# Nanobody mutations against an antibiotic biosynthesis monooxygenase from Sphingobacteriaceae

Target sequence: MITRVVKMTFRPEKAEEFLHIFYETQRVIIHQFEGCEKLDLLCDSKNPDQYFTLSYWRSEEDLENYRSSEYFKKTWPTVRALFSERAQAWTLLPQ

Starting nanobody, numbered sequentially like the target: EVQLQASGGGLVQPGGSLRLSCAASGITISNYMLSWYRQAPGKQREVVATIFLSGYTFYQDSVEGRFTISRDMAKNTVYLQMNSLKPEDTAVYFCNAISIFRLGDDYWGQGTQVTVSS

Predicted complex (target, then binder):
Amino acid sequence: MITRVVKMTFRPEKAEEFLHIFYETQRVIIHQFEGCEKLDLLCDSKNPDQYFTLSYWRSEEDLENYRSSEYFKKTWPTVRALFSERAQAWTLLPQ
Amino acid sequence: EVQLQASGGGLVQPGGSLRLSCAASGITISNYMLSWYRQAPGKQREVVATIFLSGYTFYQDSVEGRFTISRDMAKNTVYLQMNSLKPEDTAVYFCNAISIFRLGDDYWGQGTQVTVSS
Repeated sequence: MITRVVKMTFRPEKAEEFLHIFYETQRVIIHQFEGCEKLDLLCDSKNPDQYFTLSYWRSEEDLENYRSSEYFKKTWPTVRALFSERAQAWTLLPQ
Repeated sequence: EVQLQASGGGLVQPGGSLRLSCAASGITISNYMLSWYRQAPGKQREVVATIFLSGYTFYQDSVEGRFTISRDMAKNTVYLQMNSLKPEDTAVYFCNAISIFRLGDDYWGQGTQVTVSS
């Protein structure tokens, strides 16, 4: 089991647009990509433009199947267009 | 056989309007995420607008407020209304449909040329 964390910082007023996109993509990722166990969205309590996705995958191969998919290739640019700075991501192993 | 037939391109003066149509056959568009892409000479293909299954619409910053994506379920057609056209909008425009229920289903229409010049 691995954890993928993505930190995203949105331009002012663009976080709402991201939420519309996220709720559709969350359902797709959970239901259509084998190995995704959970996908959460969190907002920084002091920085309302900063959001974190936490996703839990059975393996790195399952995560890579999603990240290389045509679905990801078409949805990620729509999300990236809303950022004020580059996203950061970590793939984390349990200890 | 799945076909996406894009039409409605042409030559228009700056400030003008065009409406692109993409008629689909072999699929029911309500099950697809639908997008318009464009590719200018020497540039990479870029997303212009997307309509999600929920009906939510996304626009690239450079076209927001000028372009409108819409769909007509009865005619199985997706549209791009382009207003206040600029020379920078000159490109070949492509429609795209990708299934969220069958991830191998990624379909492209043939391009339609849009040229904005005086």

All structures and binding effects below are computed estimates, not measurements.

Step 1. Phe58Tyr/Ile98Lys is predicted to destabilize the complex greatly relative to the starting design, which remains the incumbent. Originally, Phe58 in CDR2 rests on target Thr78 and Ala81, and Ile98 in CDR3 lies against target Glu70, Tyr71 and Lys74. The variant has no reliable pose, but a positive charge crowded beside target Lys74 is a plausible liability.

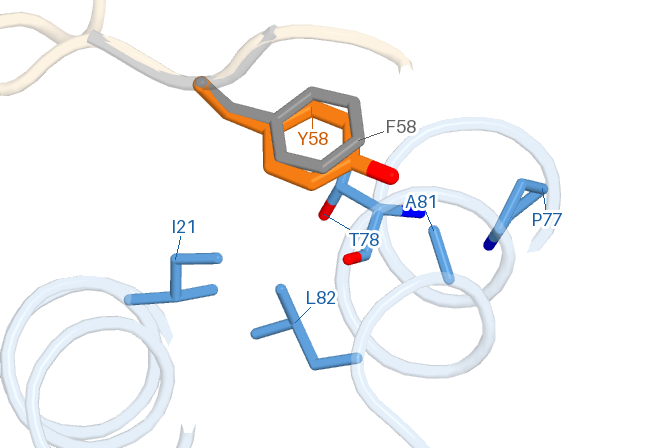
Phe58Tyr overlaid on the incumbent's pose near target Thr78 and Ala81, with the old side chain gray, the new orange and target residues blue. These views use one predicted model apiece and draw its polar contacts as dashes; the discussion ignores those that don't recur across predictions.

Step 2. Ser54Asn/Phe101Gln is predicted to impair binding and is dropped. In CDR2, Ser54 hydrogen-bonds to target Glu24 through both backbone and side chain. Asn54 keeps the backbone bond, but its longer side chain bonds to the backbone of target His20 instead, probably a poor exchange. CDR3 position 101 only grazes target Gln32 with either residue.

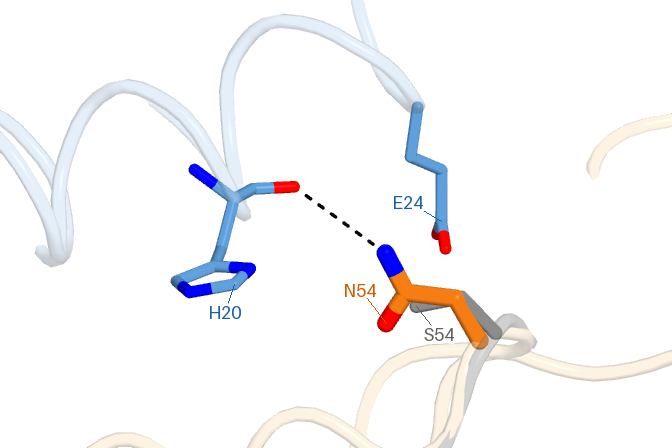
Ser54Asn with target His20 and Glu24.

Step 3. Phe52Gly/Tyr56Val/Phe58His/Ile100Phe is predicted to impair binding severely. In the incumbent, Phe52 covers target Ile21 and Glu24, while Tyr56 lies along target Glu17, His20 and Ile21 and hydrogen-bonds to Glu17. Ile100 in CDR3 meets target Val28. The variant cannot be placed with confidence, perhaps because CDR2 loses so much aromatic surface.

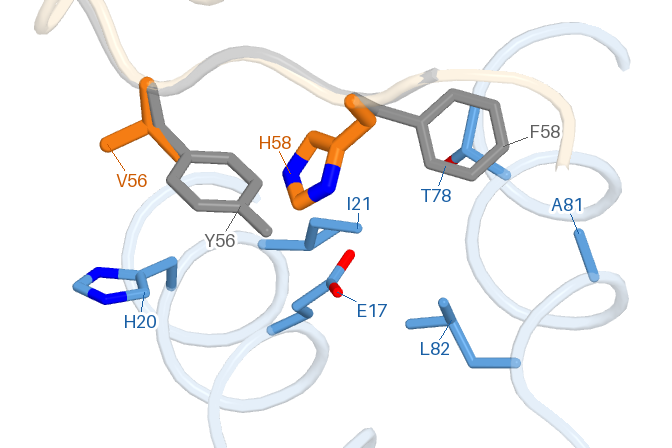
Phe58His and Tyr56Val overlaid on the incumbent's pose near target Glu17, Ile21 and Thr78.

Step 4. With Leu103Thr/Asp106Glu, both in CDR3, the prediction is a less stable complex. Leu103 nestles against target Gln32 and Phe33, whereas the smaller, more polar Thr103 makes no lasting contact. Glu106 preserves both the salt bridge to target Lys74 and the unfavorable proximity to target Glu70. Lost hydrophobic contact is the likelier cause, although binder Leu53 gains packing against target Glu24.

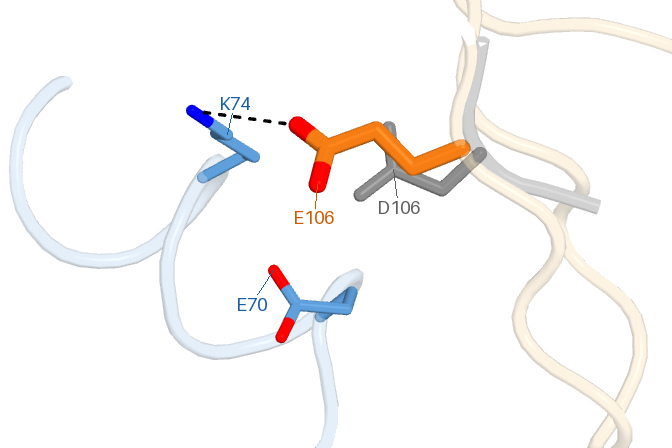
Asp106Glu with target Glu70 and Lys74.

Step 5. Phe52Ile/Ser54Gly is predicted to destabilize the complex sharply, and its pose is uncertain. Isoleucine replaces the flat ring over target Ile21 and Glu24 with a branched chain, while glycine removes the hydroxyl that bonds to Glu24. Either change could loosen CDR2's hold on this helix.

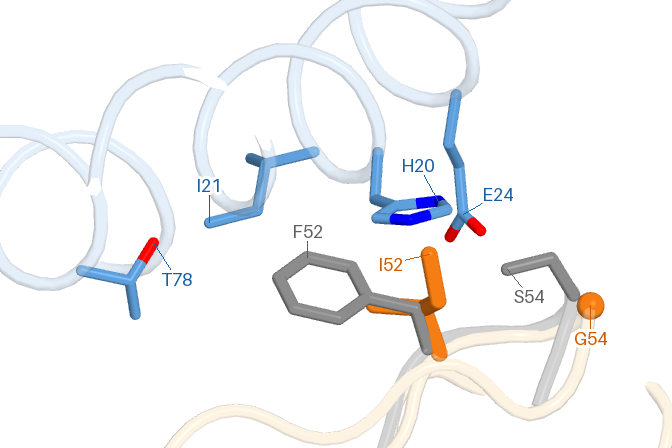
Phe52Ile and Ser54Gly overlaid on the incumbent's pose near target Ile21 and Glu24.

Step 6. Predicted binding is greatly impaired by Leu103Val/Asp106Gln, and no dependable pose emerges. Valine may be too short to reach target Gln32 and Phe33, and neutral glutamine cannot form the salt bridge to target Lys74. Losing that charge may explain why this pair fares worse than that of step 4.

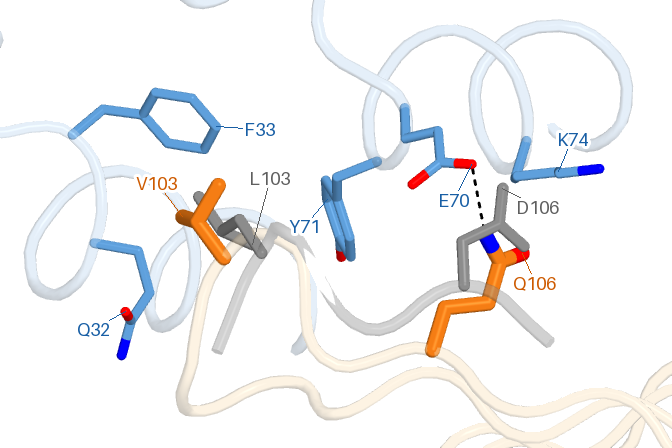
Leu103Val and Asp106Gln with target Gln32, Phe33, Glu70 and Lys74.

Step 7. Met33Asn/Leu103Tyr is predicted to destabilize the complex heavily. Met33 in CDR1 leans on target Thr75, a contact that a shorter, polar asparagine may not sustain. Tyrosine could be too bulky for leucine's place beside target Phe33. Without a credible pose, both explanations remain tentative.

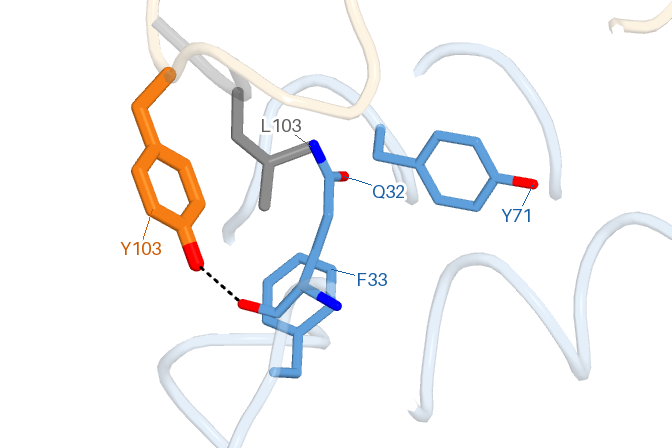
Leu103Tyr with target Gln32, Phe33 and Tyr71.

Step 8. Phe52Tyr/Phe58Tyr/Ile98Leu/Ile100Val is predicted to stabilize the complex and becomes the incumbent. Tyr52 retains the contacts with target Ile21 and Glu24, reaches target Thr75 and hydrogen-bonds to target Thr78. Val100 adds target Tyr71 to its contact with Val28, while Tyr58 and Leu98 keep their predecessors' partners. Target Lys74 gains contact with binder Met33 and loses it with framework Trp108.

The new hydrogen bond may contribute, but no mutation is isolated. Because Tyr58 is tolerated here, Lys98 becomes the likelier problem in step 1.

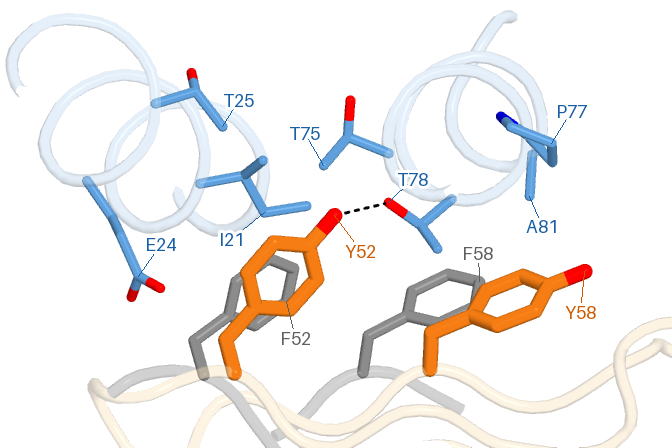
Phe52Tyr and Phe58Tyr with target Ile21, Glu24, Thr75, Thr78 and Ala81.

Step 9. Tyr52Phe/Phe101Leu is predicted to impair binding relative to the new incumbent. Phe52 still covers target Ile21 and Glu24 but gives up the Thr75 contact and the Thr78 hydrogen bond. Leu101 gains a backbone hydrogen bond to target Gln32, apparently without compensating. This supports a role for the Tyr52 hydroxyl, although the second mutation prevents a clean attribution.

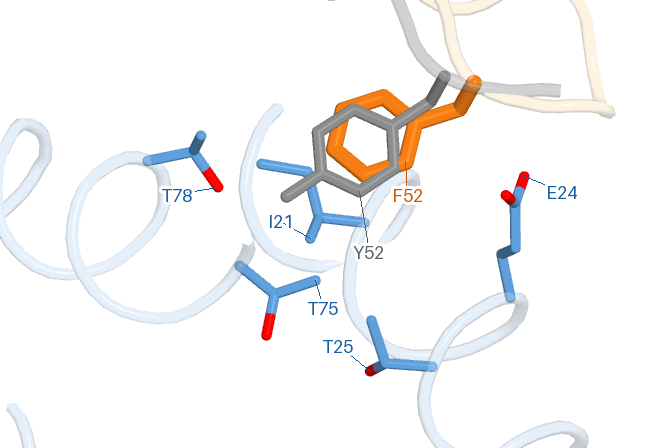
Tyr52Phe with target Ile21, Glu24, Thr75 and Thr78.

Step 10. For Tyr56Phe/Tyr58His/Leu103Phe/Asp106Asn, the complex is predicted to be far less stable, with no trustworthy pose. Phe56 lacks the hydroxyl that bonds to target Glu17, and Asn106 lacks the charge that pairs with target Lys74. His58 offers target Thr78 and Ala81 a smaller, more polar ring, and Phe103 adds bulk near target Phe33. Any of these could matter.

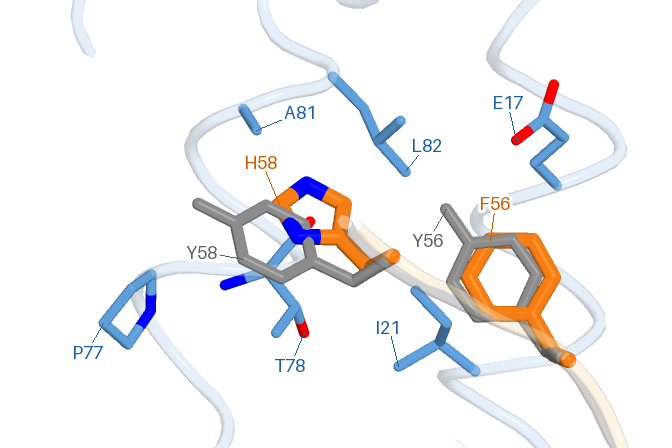
Tyr56Phe and Tyr58His overlaid on the incumbent's pose near target Glu17, Ile21, Thr78 and Ala81.

Step 11. Thr50Lys/Tyr58Phe is predicted to impair binding drastically, leaving the pose unresolved. Thr50 in CDR2 only brushes target Thr78, and a long, charged lysine may not fit there. Phe58 already lies against target Thr78 and Ala81 in the starting design, so suspicion falls mainly on Lys50.

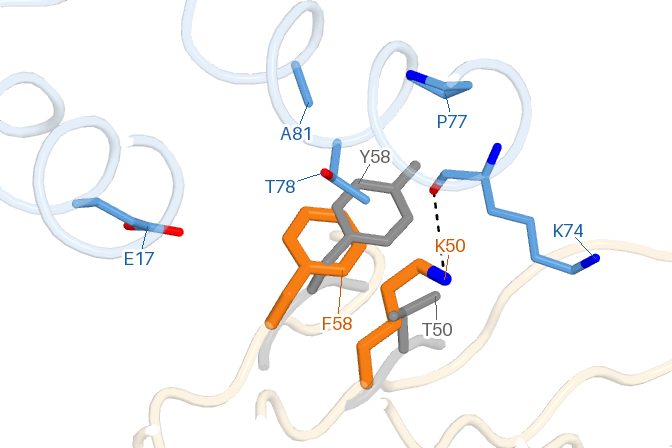
Tyr58Phe and Thr50Lys with target Lys74, Thr78 and Ala81.

Step 12. A large predicted loss of stability follows Leu53Asn/Tyr56Asn/Tyr58Phe/Leu98Met, and the variant's placement is unreliable. Leu53 bonds to target Glu24 through its backbone, which asparagine could also do. Met98 remains hydrophobic, though more flexible, beside target Tyr71. The most evident cost is probably losing the Tyr56 ring against target Glu17 and Ile21.

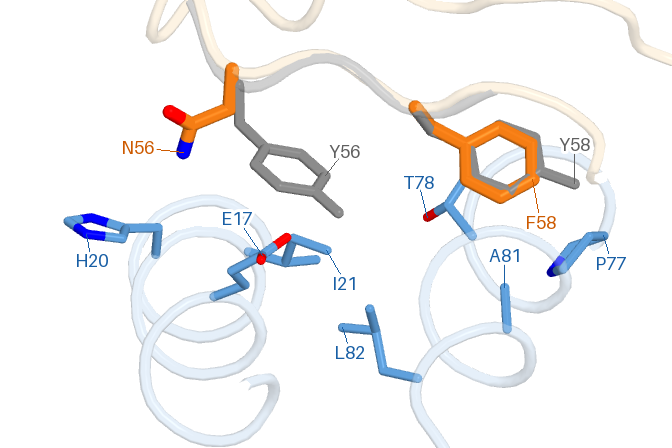
Tyr58Phe and Tyr56Asn overlaid on the incumbent's pose near target Glu17, Ile21 and Thr78.

Step 13. Tyr52Phe/Val100Thr/Leu103Ala/Asp106Leu is predicted to destabilize the complex severely. The mutations remove the hydroxyl bonded to target Thr78, add polarity beside target Val28 and Tyr71, shorten the side chain facing target Phe33 and eliminate the charge paired with target Lys74. These costs may accumulate, but no convincing pose is available to check.

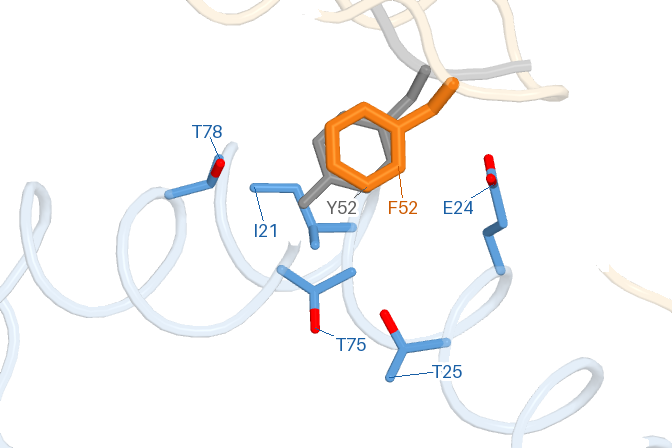
Tyr52Phe with target Ile21, Thr75 and Thr78.

Step 14. Leu98Phe/Asp106Ile is predicted to impair binding greatly, and the resulting geometry is doubtful. A rigid ring may crowd the space leucine fills against target Glu70, Tyr71 and Lys74. Ile106 would relieve repulsion from target Glu70, but it sacrifices the Lys74 salt bridge.

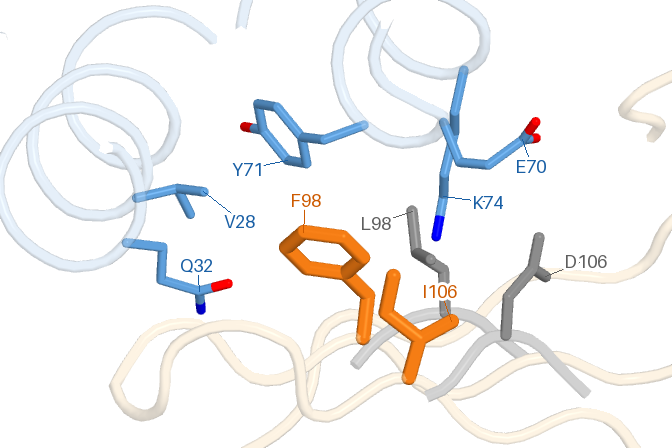
Leu98Phe and Asp106Ile with target Glu70, Tyr71 and Lys74.

Step 15. Met33Lys/Thr50Asn/Tyr56Ile/Asp106Gln yields a much less stable predicted complex without a well-defined pose. Met33 lies against target Lys74 and Thr75, so lysine here could introduce repulsion just as Gln106 removes a counter-charge. Ile56 cannot hydrogen-bond to target Glu17, and the effect of Asn50 near target Thr78 is unclear.

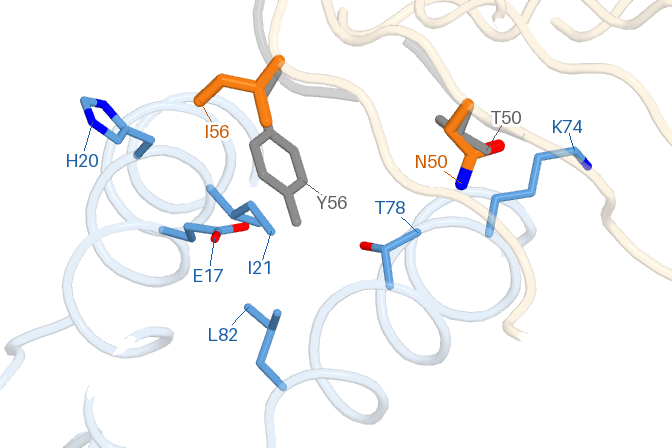
Tyr56Ile and Thr50Asn overlaid on the incumbent's pose near target Glu17, Ile21 and Thr78.

Step 16. Met33Leu/Arg102Lys is predicted to improve binding and replaces the incumbent. Leu33 only skims target Lys74 and Thr75, where methionine sits more closely, and Lys102 in CDR3 loses arginine's faint contact with target Gln32. Binder Leu53 gains packing against target Glu24, but it also does so in the unfavorable step 4. The contacts do not explain this improvement.

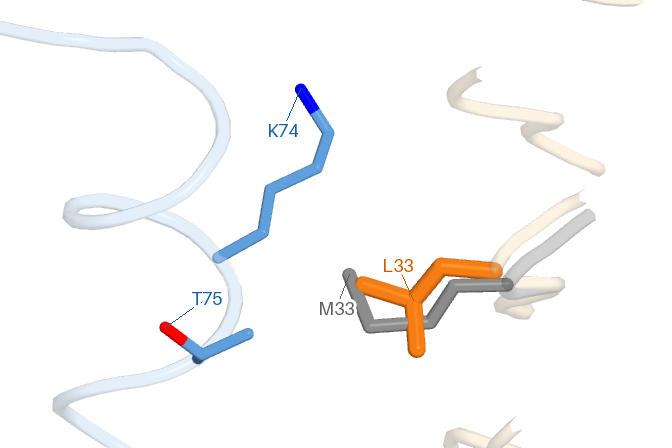
Met33Leu with target Lys74 and Thr75.

The best design carries Met33Leu/Phe52Tyr/Phe58Tyr/Ile98Leu/Ile100Val/Arg102Lys, from steps 8 and 16. It has a confidently modelled interface and is predicted to bind far better than the starting nanobody.

Final sequence: EVQLQASGGGLVQPGGSLRLSCAASGITISNYLLSWYRQAPGKQREVVATIYLSGYTYYQDSVEGRFTISRDMAKNTVYLQMNSLKPEDTAVYFCNALSVFKLGDDYWGQGTQVTVSS

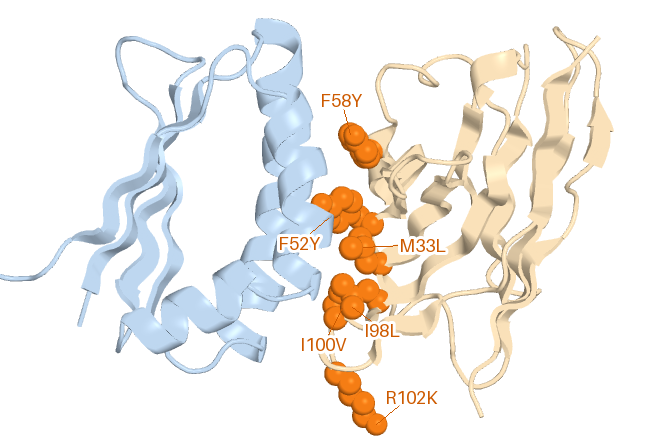
The final complex, with the target pale blue, the binder pale orange and side chains that differ from the start as orange spheres.

Against this largely helical site, the predictions favor an aromatic CDR2 with well-placed hydroxyls. Tyr52 spans target Ile21 and Thr75 and bonds to Thr78, Tyr56 bonds to target Glu17, and Tyr58 covers target Thr78 and Ala81. The Leu53 backbone and the small Ser54 hold target Glu24.

In CDR3, the predictions favor medium-sized aliphatic side chains: Leu98 against target Glu70, Tyr71 and Lys74, Val100 against target Val28 and Tyr71, and Leu103 against target Gln32, Phe33 and Tyr71. Target Lys74 pairs with binder Asp106 and is flanked by binder Tyr37 and Asn96.

Since every variant combines mutations, the cautions are inferences. The predictions disfavor lysine at binder positions 33, 50 and 98, loss of the ring at 52 or of tyrosine at 56, aromatics at 98, 100 and 103, smaller residues at 103, and removal of the negative charge at 106.